# Side-chain substitutions in a minibinder against PTS glucose transporter subunit IIA

The site on PTS glucose transporter subunit IIA from an unclassified Roseburia posed a mixed chemical problem. Greasy side chains on its strands and loops lay close to acidic groups and exposed backbone, so a binder had to cover nonpolar surface without stranding polar atoms away from water. Every structure and binding outcome here was computed, not measured.

The target sequence, possibly a single domain of the protein: MFFKKKESGEEIFAPMNGKYIEQAQIPDAIFAEGMLGTGCGICPEDGTVYAPADGKIVSVAETGHAIGIETPKGAELLIHIGMDTVELNGQGFEVFAKEGNKVTKGQKLISCDLEFVKLKGFSTVTALVVTNAAEFNEIYFETGKTFPATALLGEVRK

The starting binder, 89 residues long: KKKKRKKLKKMLKKIKKYLKKHSPDAEELLEAAEEALEEMEDDDDDDDDEDVLEKLLQYLRKFFFRKLFRISDFKKLLRIVAAAKRKLR

Modelled complex:
Amino acid sequence: MFFKKKESGEEIFAPMNGKYIEQAQIPDAIFAEGMLGTGCGICPEDGTVYAPADGKIVSVAETGHAIGIETPKGAELLIHIGMDTVELNGQGFEVFAKEGNKVTKGQKLISCDLEFVKLKGFSTVTALVVTNAAEFNEIYFETGKTFPATALLGEVRK
Amino acid sequence: KKKKRKKLKKMLKKIKKYLKKHSPDAEELLEAAEEALEEMEDDDDDDDDEDVLEKLLQYLRKFFFRKLFRISDFKKLLRIVAAAKRKLR
Repeated sequence: MFFKKKESGEEIFAPMNGKYIEQAQIPDAIFAEGMLGTGCGICPEDGTVYAPADGKIVSVAETGHAIGIETPKGAELLIHIGMDTVELNGQGFEVFAKEGNKVTKGQKLISCDLEFVKLKGFSTVTALVVTNAAEFNEIYFETGKTFPATALLGEVRK
Repeated sequence: KKKKRKKLKKMLKKIKKYLKKHSPDAEELLEAAEEALEEMEDDDDDDDDEDVLEKLLQYLRKFFFRKLFRISDFKKLLRIVAAAKRKLR
């Protein structure tokens, strides 16, 4: 919930409906310890993933569980749906996004069957991280509360 | 200093072997990592081995972001790099 400023950074929007948690609370040490970048976790209420910013789709996992987006100011945003969900081999994921395409904020990217993921014994906690965090002076994602998808979540600033 | 860089090259061979087993694009990653190490070796005054490993890690993050291979493979790669850092200290 940002007060509008004259010189704000690049805005990042909630990619999922859910509760946003501190990065350290992600139940996977690679994400929780920041080895893939700086960000937050998401406890999703439903499995639809929307673009968190305008940009370009740089990568989509073959199994549909992860997507990478580069923003106009060069932030590399990784969304990784669930933990160890690559092991599902694409089951439970429907991908609408295509590598190389431009995206606009709020565009539907991936649909994940959260109940199927839970049934198979995997965490649905999702990571949103900036993989090139070292290039930015400030990375802020608001946590400790529930956001609807496309709500203003935070910003990245050089 | 050159002894530590020989250790890094040995660890790159381990990483290459692991990636060939588990990733279809391992050769591109290894070429990029080797190029990064070669660039670091050309700086005569700047060969802090921790800095070299950190730059390699940044490069691996960027490559992973662009290719998005399995996170379990990346996790194993990071552990190999972290082990290399500890052995160089």

Each mutant was built on the incumbent, the best design up to that point, and compared with it. All substitutions were in the binder.

## 1. Positions 62, 64 and 65

The first mutant had glutamate in place of Lys62 and leucine in place of both Phe64 and Phe65, all in helix 3. Lys62 had formed a salt bridge with target Glu76, and Phe64 had rested on target Leu36. Phe65 had covered a patch made of the target's Val58, Gly68, Ile69, Glu76, Leu77, Leu78 and Thr131, while its backbone hydrogen-bonded to target Ser59.

These substitutions made predicted binding weaker, and the starting design stayed. The mutant could not be placed reliably on the target. Charge repulsion from target Glu76 and the loss of the aromatic rings were both plausible causes.

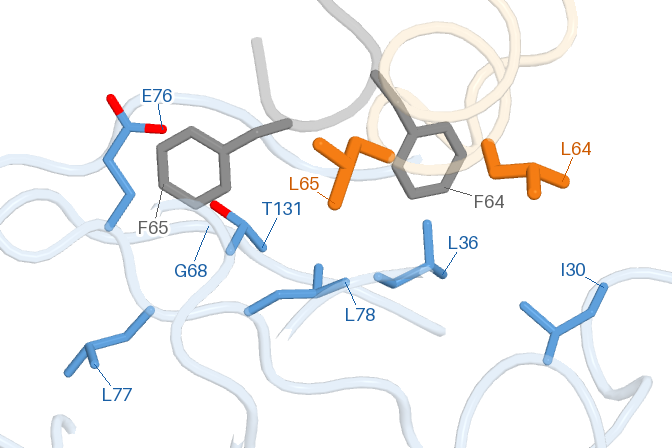
Leucine in place of Phe64 and Phe65 near target Leu36, Glu76 and Leu78, with old side chains gray, new ones orange and target residues blue. Dashes in these pictures mark polar contacts in a single prediction; the description keeps to bonds found in a majority of the models.

## 2. Positions 59 and 61

This mutant had arginine in place of Tyr59 and glutamine in place of Arg61, both in helix 3. Tyr59 had made no lasting contact with the target. Arg61 had lain against target Met35 and Leu36 and hydrogen-bonded to the Met35 backbone.

The predicted effect on target engagement was an improvement, and the mutant became the incumbent. Gln61 kept the arginine's contacts, while Arg59 stayed clear of the target. Binder Gln58 now reached target Ala134, and binder Val81 reached target Met35. A shorter, neutral hydrogen-bond donor may have let the helices settle closer, although neither substitution was tested alone.

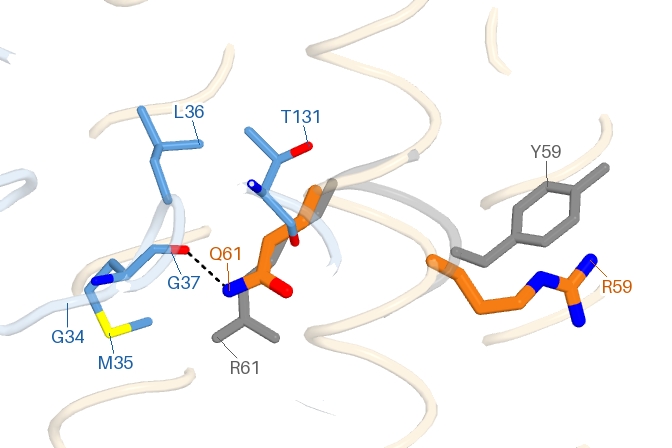
Glutamine in place of Arg61 and arginine in place of Tyr59, with target Gly34, Met35, Leu36 and Gly37.

## 3. Positions 62, 65 and 71

Serine went in place of Lys62, tyrosine in place of Phe65 and leucine in place of Ile71. Lys62 had paired with target Glu76, Phe65 had covered the strand patch, and Ile71, in helix 4, had touched target Phe31.

Modelled binding deteriorated sharply, and the incumbent stood. No dependable binding geometry emerged. Tyrosine's hydroxyl may have lacked room or a partner in the patch, but the other substitutions could also have been responsible.

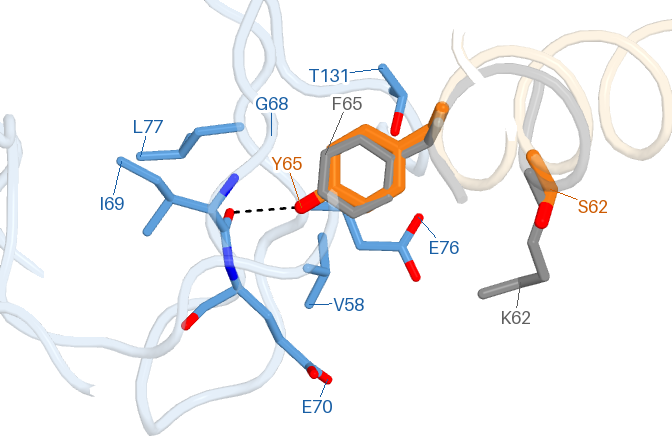
Tyrosine in place of Phe65 and serine in place of Lys62, with target Val58, Gly68, Glu70 and Glu76.

## 4. Position 65

Here the only substitution was leucine in place of Phe65, whose contacts had stretched from target Val58 across Gly68 to Thr131.

This mutant was predicted to bind the target far worse, and it was dropped. Its position on the target was uncertain. Because leucine is also hydrophobic, greasiness alone was apparently insufficient. A glycine in a strand leaves a shallow hollow, and a broad, flat ring probably covered the one at target Gly68 better than a branched chain could.

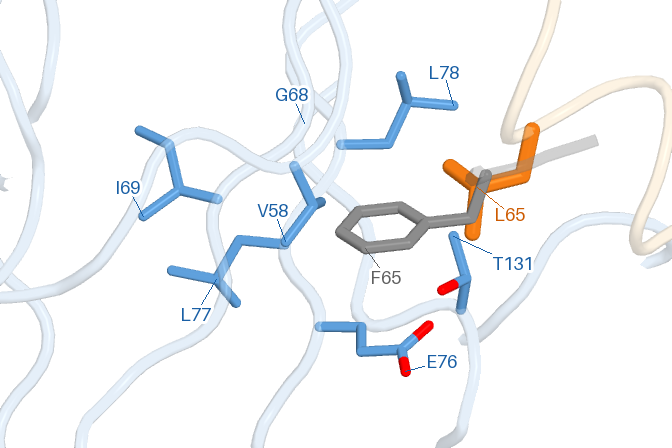
Leucine in place of Phe65, with target Val58, Gly68, Ile69, Leu78 and Thr131.

## 5. Positions 70 and 78

Helix 4 received alanine in place of Arg70 and glutamine in place of Leu78. Arg70 had touched target Val86 and hydrogen-bonded to target Asn89. Binder Leu78 had nestled among target Ile30, Met35 and Leu36.

The changes seemed to hurt predicted binding badly, and neither was kept. No trustworthy complex was obtained. A polar amide would be expected to suit that greasy cluster poorly, though its effect could not be separated from the loss of the arginine.

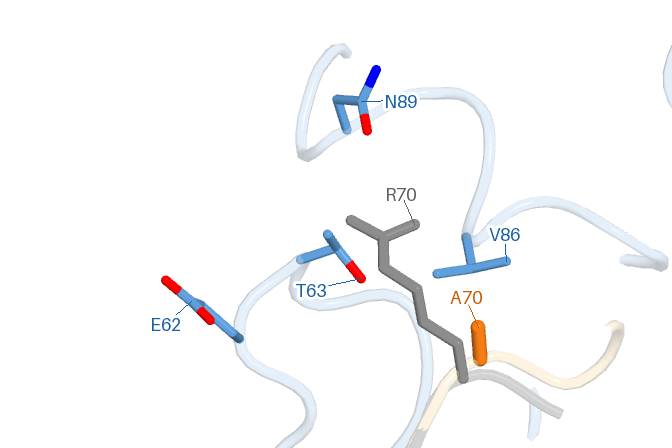
Alanine in place of Arg70, with target Glu62, Thr63, Val86 and Asn89.

## 6. Positions 61, 64 and 65

This mutant carried tyrosine in place of Gln61, valine in place of Phe64 and serine in place of Phe65. Gln61 had held the target's Met35 backbone, Phe64 had touched target Leu36 and Leu78, and Phe65 had occupied the strand patch.

The computed call was far worse, leaving the incumbent unchanged. The mutant found no well-defined seat. Small, polar serine probably left the patch uncovered, and the other substitutions may have added to the loss.

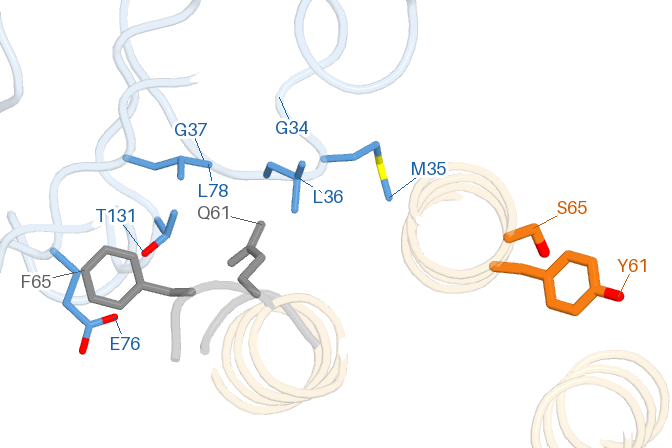
Serine in place of Phe65 and tyrosine in place of Gln61, laid onto the earlier design's pose, with target Met35, Leu36, Glu76 and Leu78.

## 7. Position 69

Asparagine went in place of Phe69, a helix 4 residue that had made no consistent contact with the target.

The substitution made predicted binding much stronger, and this mutant became the incumbent. Asn69 only grazed target Ala61 and Glu62. Meanwhile, binder Phe64 lost target Leu78, and binder Arg70 lost target Val86 and Asn89. These contacts did not explain so large a gain, but a small amide may have suited the edge of this polar loop better than a bulky ring.

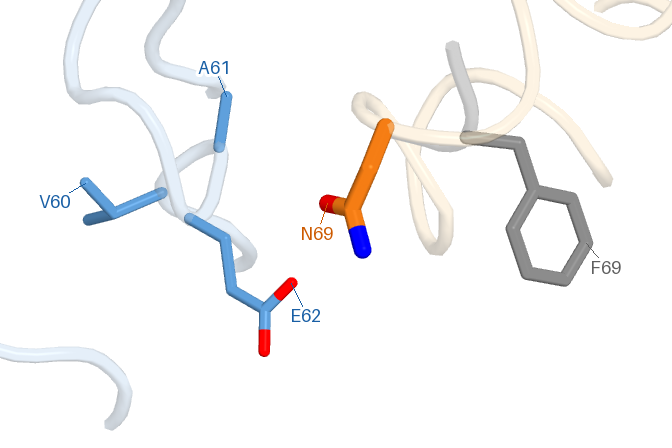
Asparagine in place of Phe69, with target Val60, Ala61 and Glu62.

## 8. Position 65

Leucine in place of Phe65 was tried again, now alongside Asn69. The ring had still been covering the patch around target Gly68.

Predicted engagement was greatly reduced relative to the incumbent, which stayed. Again no convincing arrangement emerged, suggesting that Asn69 had not relieved the dependence on the ring.

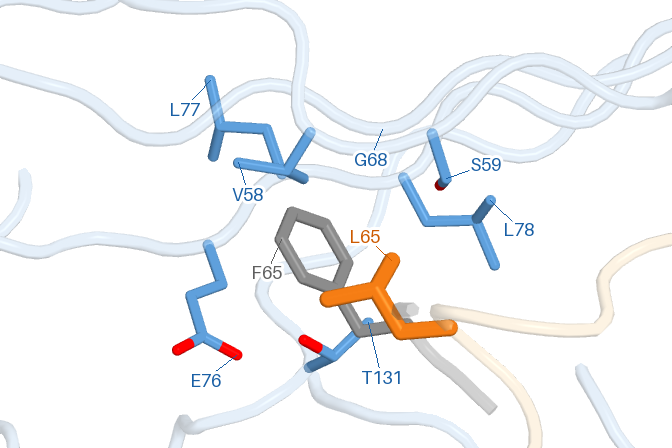
Leucine in place of Phe65, with target Val58, Ser59, Gly68 and Leu78.

## 9. Position 82

This mutant had leucine in place of Ala82, which had touched target Met35 from helix 4.

Predicted binding remained comparable, and alanine was retained. Leu82 kept the Met35 contact and also reached target Glu33. The position probably lay at the rim, where there was room for bulk but little to gain from setting hydrocarbon beside an acidic residue.

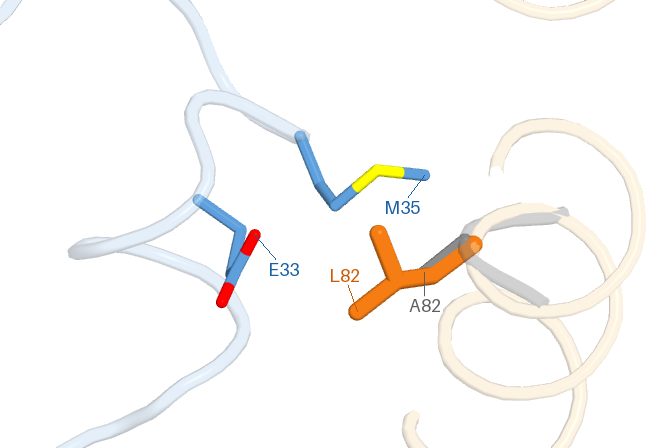
Leucine in place of Ala82, with target Glu33 and Met35.

## 10. Positions 65, 71 and 82

Asparagine went in place of Phe65, valine in place of Ile71 and lysine in place of Ala82. The old residues had touched the target's strand patch, Leu36 and Met35, respectively.

This mutant was expected to bind much worse and was set aside. It could not be positioned with any certainty. Losing Phe65 could have sufficed, so little was learned about the other positions.

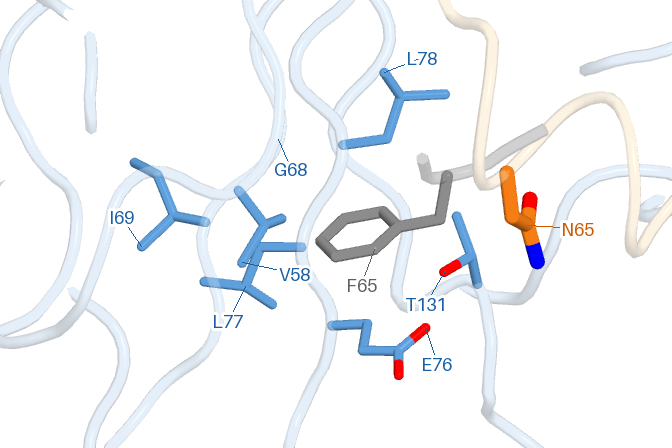
Asparagine in place of Phe65, with target Val58, Gly68, Ile69 and Leu78.

## 11. Positions 58 and 64

Helix 3 received methionine in place of Gln58 and tryptophan in place of Phe64. Gln58 had touched target Ala134, and Phe64 had leaned on target Leu36.

The pair seemed to hurt modelled binding severely, and the incumbent held. No reliable complex formed, even with Phe65 intact. The larger indole may have crowded the surface near target Leu36, although methionine's part was unresolved.

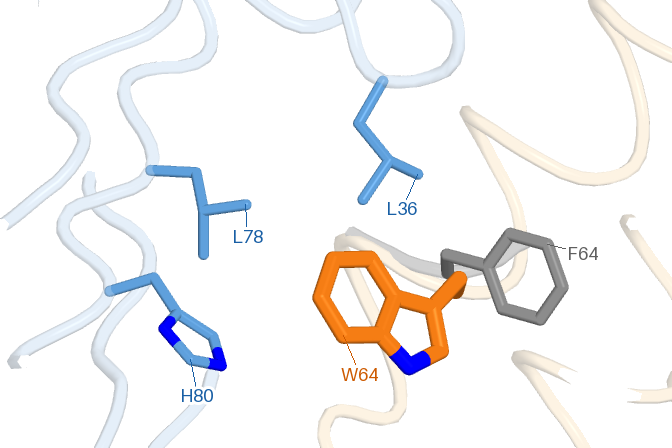
Tryptophan in place of Phe64, with target Leu36, Leu78 and His80.

## 12. Positions 65, 75 and 82

This mutant had isoleucine in place of Phe65, aspartate in place of Lys75 and asparagine in place of Ala82. Phe65 had covered the strand patch, Lys75 in helix 4 had formed a salt bridge with target Asp84, and Ala82 had touched target Met35.

The predicted verdict was far worse, and nothing was carried forward. The binding geometry was unresolved. Removing the ring and turning an ion pair into a likely repulsion could each have contributed.

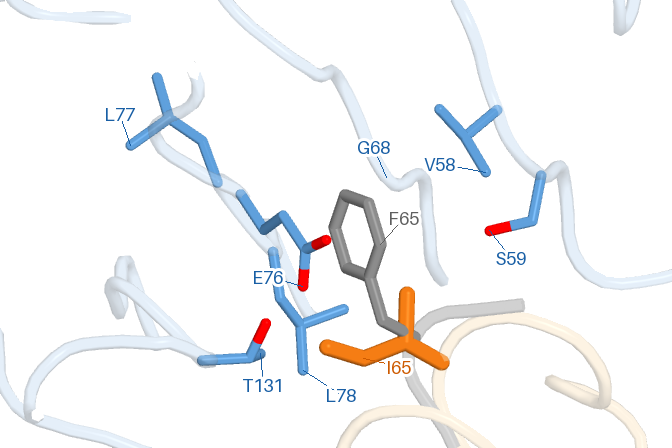
Isoleucine in place of Phe65, laid onto the earlier design's pose, with target Val58, Gly68 and Leu78.

## 13. Positions 61, 68 and 78

Glycine went in place of Gln61, tyrosine in place of Leu68 and lysine in place of Leu78. Gln61 had gripped the target's Met35 loop, and binder Leu78 had touched target Ile30. Leu68, in helix 4, had fitted against the target's Ser59, Ala61, Ala66, Ile67 and Leu78.

Together these made predicted binding much weaker, so the incumbent remained. No credible placement was found. A lost hydrogen bond, an oversized ring and a charge beside nonpolar surface were all possible explanations.

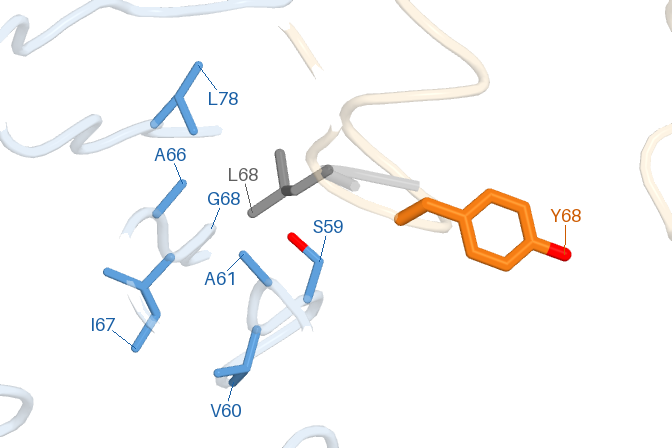
Tyrosine in place of Leu68, with target Ser59, Ala61, Ala66, Ile67 and Leu78.

## 14. Positions 47, 73 and 77

This mutant had glutamate in place of Asp47, in a loop, and glutamate in place of Asp73 and valine in place of Leu77, in helix 4. None of the old residues had been in regular contact with the target.

Computed engagement improved, and the mutant became the incumbent. The new residues also stayed off the target, so contacts gave no explanation. Glutamate generally favors helices more than aspartate does, which might have mattered at position 73, but no substitution was isolated.

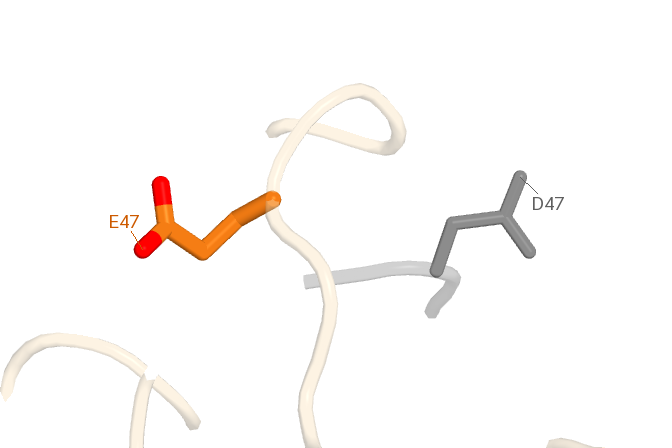
Glutamate in place of Asp47, with the old binder laid onto the new pose and no target residue near enough to draw.

## 15. Position 75

Methionine went in place of Lys75, which in this incumbent had formed salt bridges with target Asp28 and Asp84.

Predicted binding deteriorated, and lysine was kept. Met75 lay against target Ile30 instead. Binder Arg66 gained a salt bridge with target Glu76, and binder Asn69 came against target Glu62. The backbone hydrogen bond to target Ser59 passed from binder Phe65 to Leu68, while binder Ile71 lost target Leu36. The new contacts apparently did not repay the loss of a positive charge between the aspartates.

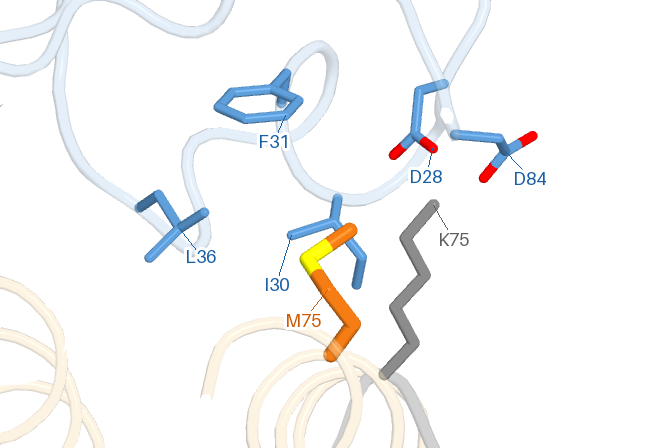
Methionine in place of Lys75, with target Asp28, Ile30 and Asp84.

## 16. Positions 69 and 71

Histidine went in place of Asn69 and glutamate in place of Ile71. In this incumbent, Asn69 had touched target Ala61 and hydrogen-bonded to target Thr63 and the backbone of target Glu62. Ile71 had rested on target Leu36.

The mutant was predicted to bind worse and was not adopted. His69 touched target Glu62 but lacked asparagine's hydrogen bonds. Glu71 hydrogen-bonded to target His65 and His80 and touched target Val86. Binder Phe64, Arg79 and Lys85 gained contacts with target Leu78, Ile30 and Met35, respectively. The lost bonds at position 69, or the cost of partly burying a carboxylate, may have outweighed these additions.

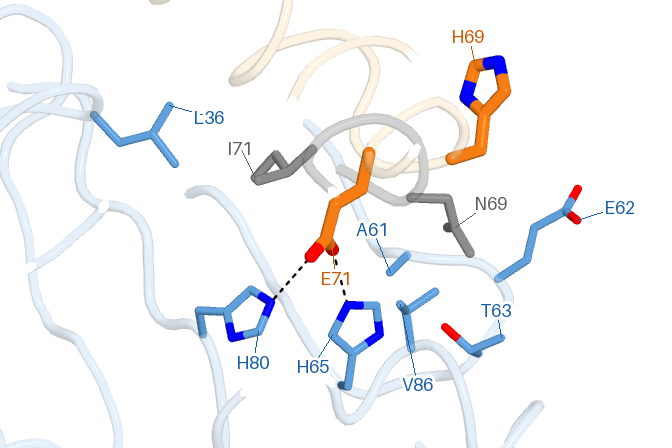
Histidine in place of Asn69 and glutamate in place of Ile71, with target Leu36, Glu62, Thr63, His65 and His80.

## The resulting design

Mutant 14 was the best overall, with a confidently modelled interface and predicted binding far better than that of the start. It carried Glu47, Arg59, Gln61, Asn69, Glu73 and Val77.

Its sequence: KKKKRKKLKKMLKKIKKYLKKHSPDAEELLEAAEEALEEMEDDDDDEDDEDVLEKLLQRLQKFFFRKLNRISEFKKVLRIVAAAKRKLR

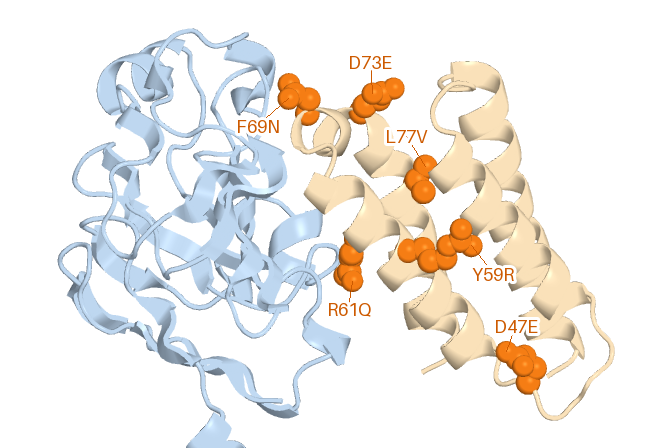
The whole final complex, with the target pale blue, the binder pale orange and side chains that differ from the start as orange spheres.

## What the predictions favored

The predictions favored phenylalanine at binder position 65, over the target's strands around Gly68. Every mutant that replaced it lost ground, including those with leucine as the sole change. Around it, binder Leu68 covered the neighboring strand surface, and Phe64, Ile71, Leu78, Val81 and Ala82 met the target's Ile30, Met35 and Leu36. Medium-sized hydrophobic residues appeared to suit most of this region. Larger rings at 64 or 68 and polar residues at 71 or 78 were disfavored, though only ever in combination with other substitutions. Extra bulk at 82 brought no gain.

At the polar edges, the predictions favored a small amide at binder position 69 beside target Glu62 and Thr63, rather than a ring, and a positive charge at 75 between target Asp28 and Asp84. Binder position 61 appeared to need a hydrogen-bond donor for the target's Met35 backbone, which glutamine supplied. Giving up these matched polar partners for contacts elsewhere was not predicted to pay.